The target is a STAS/SEC14 domain-containing protein from Paenibacillus.

Target sequence (residues unprefixed): MAIVLDESAWPLVTINLGDQFDRETVDEYIAYWEKLLAGKTRFGIMMIQKGERGERPDREVTKLYMDWCKSHKEQISRSCAGIAVVTASSKLLALYKPVTALSTKKVYGCPGNVFAGEAEAQEWLGALLQKNQ

Starting antibody Fv (heavy chain H:, light chain L:, each numbered sequentially): VH: EVQLVESGGGLVQPGGSLRLSCAASGFTFSDYSMNWVRQAPGKGLEWVSWIGSSGIVTYYADSVKGRFTISRDNAKNSLSLQMNSLRDEDTAVYYCARIPLEKSNKFPSVWGQGTTVTVSS VL: DIQMTQSPSSVSASVGDRVTITCRASQGIYNGRAWYQQKPGKAPKFLIYAISNLASGVPSRFSGSGSGTDFTLTISSLQPEDFATYYCLQKRFALVTFGGGTKVEIK

All structures and effects here are computed predictions, and none has been confirmed by experiment.

The first round combines H:S33N and L:G32E, at positions with no steady target contact. The predicted effect is positive, and the variant becomes the baseline. H:N33 grazes A2 and E28, L:E32 grazes R23, and H:K103 gains a salt bridge to D58. Longer polar side chains may reach this charged surface better, though their contributions cannot be separated.

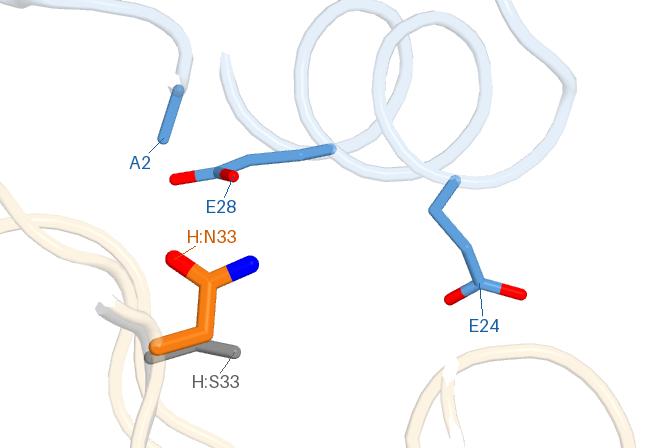
H:S33N near target A2, E24 and E28, with the old side chain gray, the new one orange and target residues blue. Dashes in these pictures mark polar contacts in a single prediction; the text goes by what most predictions agree on, which may be fewer bonds.

Round two tries H:W50N and L:F93N. The tryptophan rests against E28, and the phenylalanine against E24, D27 and E28. The predicted effect is strongly negative. No reliable pose emerges, probably because small polar amides cannot cover the target helix as the rings do.

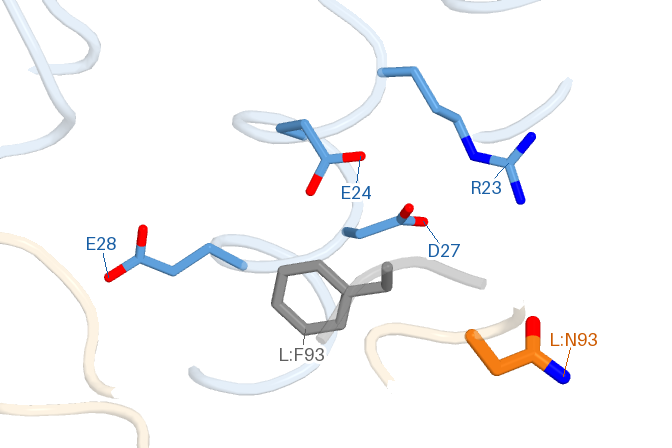
L:F93N, overlaid on the baseline pose, with target R23, E24, D27 and E28.

In round three, L:E32G removes the glutamate that grazes R23, and L:I51V shortens a residue with no steady contact. This pair has a negative predicted effect. Neither new residue engages the target, and the H:K103 salt bridge to D58 disappears. The glutamate's attraction to R23 may help steady this pose.

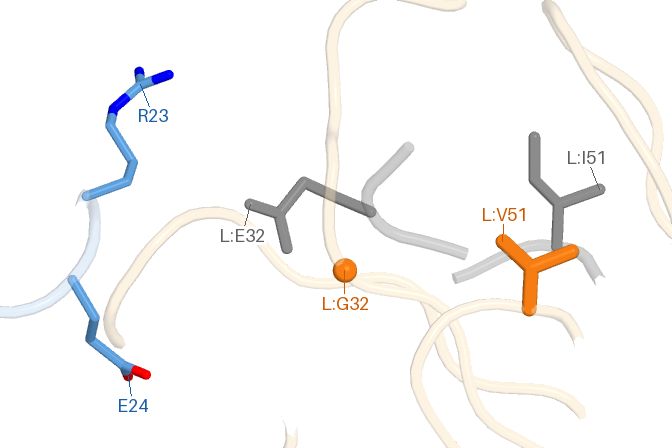
L:E32G and L:I51V with target R23 and E24.

Round four alters CDR-H3 with H:L101W and H:K106N. The leucine brushes M1, A2 and Q20, while the lysine forms a salt bridge with D22 and lies against E24. The result is a large negative predicted effect, with no dependable pose. Losing a positive charge beside two acids could be responsible, as could the tryptophan's bulk.

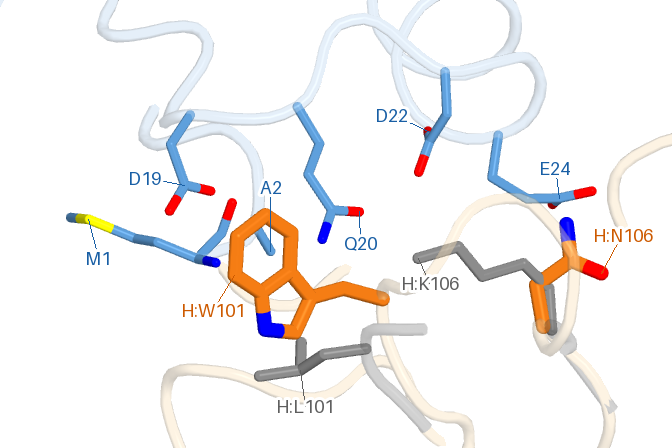
H:L101W and H:K106N, overlaid on the baseline pose, with target M1, A2, D19, Q20, D22 and E24.

Round five replaces the same D22-bound lysine through H:K106R, together with L:E32G beside R23. The predicted effect is sharply negative, and the antibody's placement is uncertain. Arginine keeps the charge, so the cause may be its different shape or the missing glutamate.

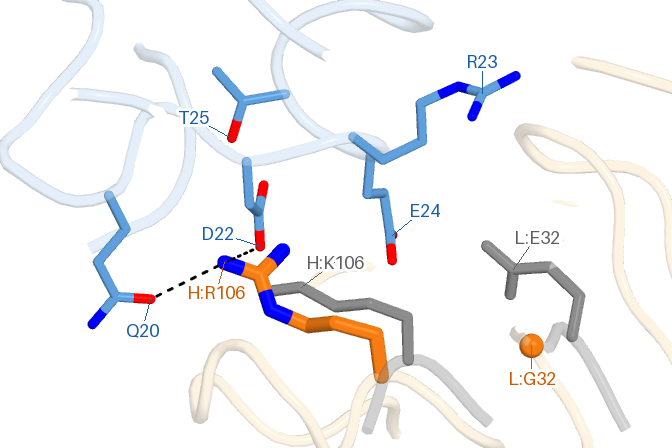
H:K106R and L:E32G with target Q20, D22, R23, E24 and T25.

Round six pairs H:F107N, where the phenylalanine has no steady contact, with L:E32G, where the glutamate grazes R23. The predicted effect is strongly positive, and both substitutions enter the baseline. H:N107 makes no steady contact either, and L:G32 only brushes R23, but the pose shifts. H:Y32 now leans on E24 and H:N33 hydrogen-bonds to it. In exchange, H:S53 and H:S54 release the backbone of target I3 and L5, and H:I56 leaves E7.

Contacts at the substituted positions do not explain the gain. Since L:E32G also appears in two unfavorable variants, H:F107N may be the important difference, perhaps by reshaping CDR-H3, but it is not tested alone.

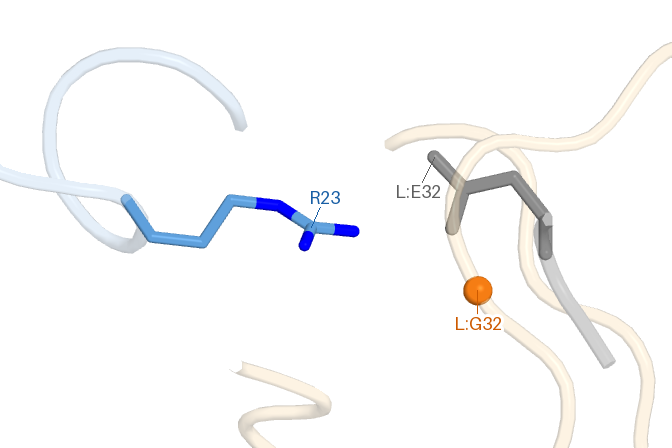
L:E32G near target R23, with the earlier antibody overlaid on the variant's pose.

Round seven introduces H:S54A and L:A94L. The serine hydrogen-bonds to E28 through both backbone and side chain, and the alanine just reaches A31. A large negative effect is predicted. H:A54 keeps the backbone bond and touches target L5, while L:L94 meets D27 and A31. The pose shifts, bringing H:I56 and H:V57 against K35 but parting H:Y32 from E24 and breaking the H:Y59 bond to the A31 backbone. The added packing apparently cannot repay these losses and the missing hydroxyl.

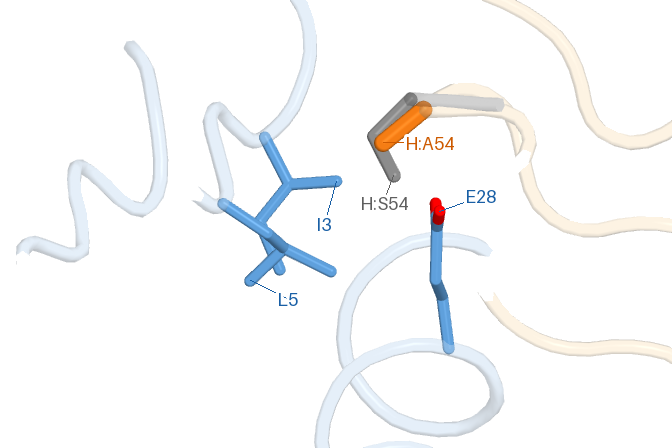
H:S54A with target I3, L5 and E28.

Round eight couples L:F93P with L:A94L. The alanine skims A31, whereas the phenylalanine now nestles among target D27, I30, L64 and W68. The predicted effect is heavily negative. L:P93 scarcely reaches D27, L:L94 again meets D27 and A31, and the pose moves, losing the same H:Y32 and H:Y59 interactions. Proline probably leaves the hydrophobic patch uncovered, although the leucine common to both rounds may itself displace the antibody.

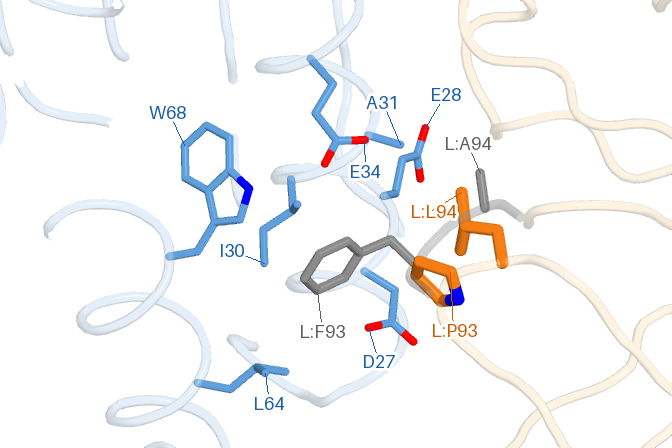
L:F93P and L:A94L with target D27, E28, I30, A31, E34, L64 and W68.

In round nine, H:N33Y replaces the asparagine hydrogen-bonded to E24, and L:R92D replaces an arginine salt-bridged to E34. Their predicted effect is strongly negative. H:Y33 contacts A2, E24 and E28 and hydrogen-bonds to E28, while L:D92 has no steady partner. The pose shifts, restoring the CDR-H2 contacts given up in round six. Aspartate likely repels E34, and tyrosine may be too large to reproduce the asparagine's bonds.

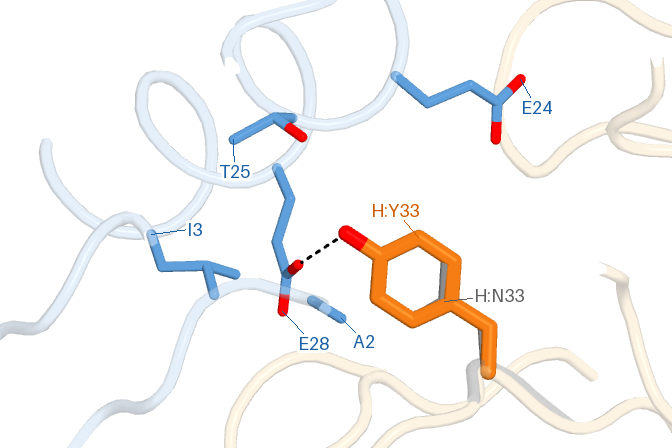
H:N33Y with target A2, I3, E24, T25 and E28, the earlier antibody overlaid on the variant's pose.

Round ten tests H:I56M, whose isoleucine lies against target L5, and L:G32A, whose glycine brushes R23. The predicted effect is positive, so both join the baseline. Each new residue keeps its predecessor's contact, and the differences appear nearby. H:V57 gains packing against E28 and H:Y59 against K35, L:Y30 takes over from L:N31 in bonding to R23, and H:K103 leaves E60. Flexible methionine and a small added methyl may let the loops settle more snugly.

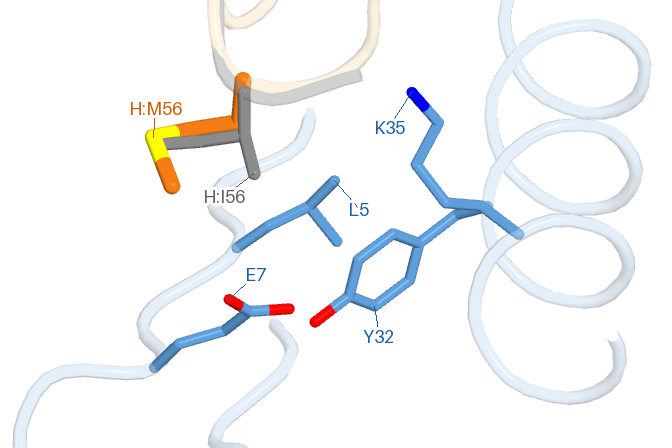
H:I56M with target L5, E7, Y32 and K35.

Round eleven brings H:S54L and H:M56Y. The serine touches I3 and hydrogen-bonds to E28, and the methionine rests on target L5. The prediction is a large negative effect. In a different pose, H:L54 packs against target I3, L5 and E28 but retains only the backbone hydrogen bond. H:Y56 lies along A31, Y32 and K35, bonding to E28 and K35. As with alanine at H:54, extra packing seems a poor replacement for the hydroxyl.

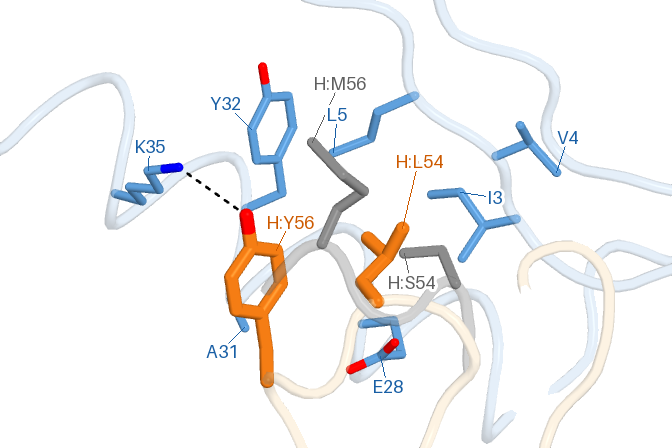
H:S54L and H:M56Y with target I3, V4, L5, E28, A31, Y32 and K35.

Round twelve applies H:S54F to that E28-bonded serine and H:G55K to a glycine that grazes E28. The predicted effect is steeply negative, and no trustworthy pose results. Phenylalanine cannot supply the hydroxyl's bond, and lysine may strain a turn that suits glycine.

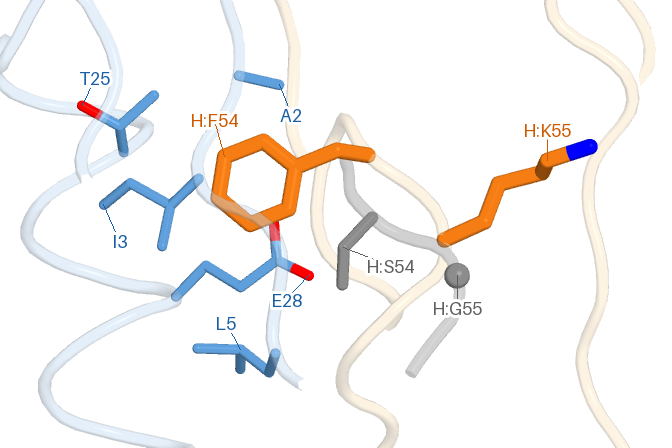
H:S54F and H:G55K with target A2, I3, L5, T25 and E28.

Round thirteen combines H:N33S and H:E102T. The asparagine hydrogen-bonds to E24, while the glutamate rests on R23, close to the like charges of D22 and E24. Together they have a strongly negative predicted effect. H:T102 still contacts R23, but H:S33 hardly reaches E24, and L:K91 loses its salt bridge to that residue. Any relief from repulsion appears outweighed by the looser hold on E24.

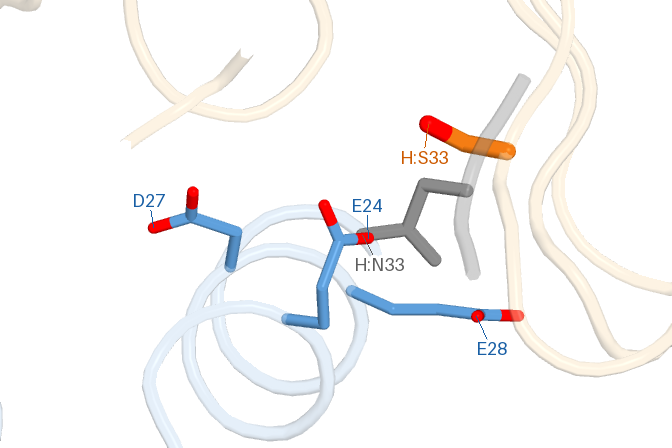
H:N33S with target E24, D27 and E28.

Round fourteen makes H:W50H, at the tryptophan covering E28 and A31, and L:A32E, at the alanine skimming R23. The predicted effect is very negative, leaving the pose unresolved. Histidine may offer too little surface, and glutamate at L:32, though part of the first improvement, may not suit the shifted pose.

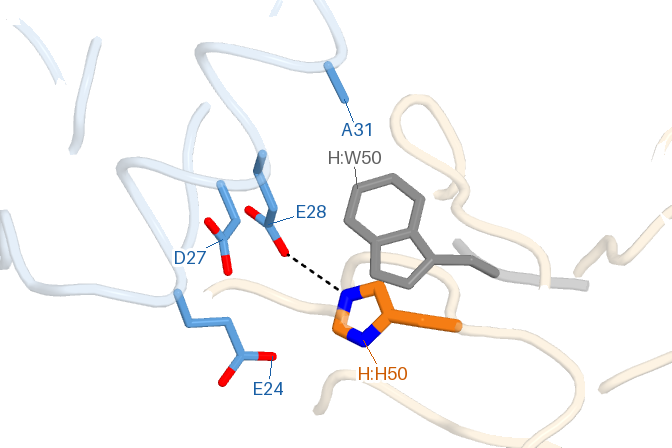
H:W50H with target E24, D27, E28 and A31.

The best design is the baseline from round ten, carrying H:S33N, H:I56M, H:F107N and L:G32A. Relative to the start, the predicted effect is strongly positive, and the interface is modelled with confidence.

Its sequence is: VH: EVQLVESGGGLVQPGGSLRLSCAASGFTFSDYNMNWVRQAPGKGLEWVSWIGSSGMVTYYADSVKGRFTISRDNAKNSLSLQMNSLRDEDTAVYYCARIPLEKSNKNPSVWGQGTTVTVSS VL: DIQMTQSPSSVSASVGDRVTITCRASQGIYNARAWYQQKPGKAPKFLIYAISNLASGVPSRFSGSGSGTDFTLTISSLQPEDFATYYCLQKRFALVTFGGGTKVEIK

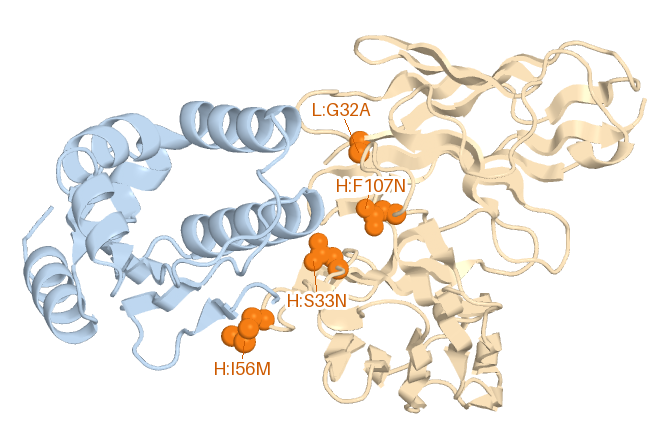
The final complex, with the target pale blue, the antibody pale orange and side chains that differ from the start as orange spheres.

The predictions favor a binder that meets the target's acidic helix with compact hydrogen-bond donors and positive charges: asparagine at H:33 for E24, serines at H:53 and H:54 for E28, lysine at L:91 for E24 and D27, and arginine at L:92 for E34. Aromatic rings supply much of the packing, with H:W50 over E28 and A31, H:Y59 along A31 and K35, and L:F93 and L:Y30 against the patch around W68. The preferred combination also has methionine at H:56 against target L5, a small residue at L:32 and asparagine at H:107.

Because the substitutions come in pairs, preferences at single positions remain inferences. With that caution, the predictions argue against shrinking the rings at H:50 and L:93, putting hydrophobic side chains at H:54, placing leucine at L:94 or reversing the charge at L:92. Added contacts tend not to pay when they come at the cost of the polar bonds to E24 and E28.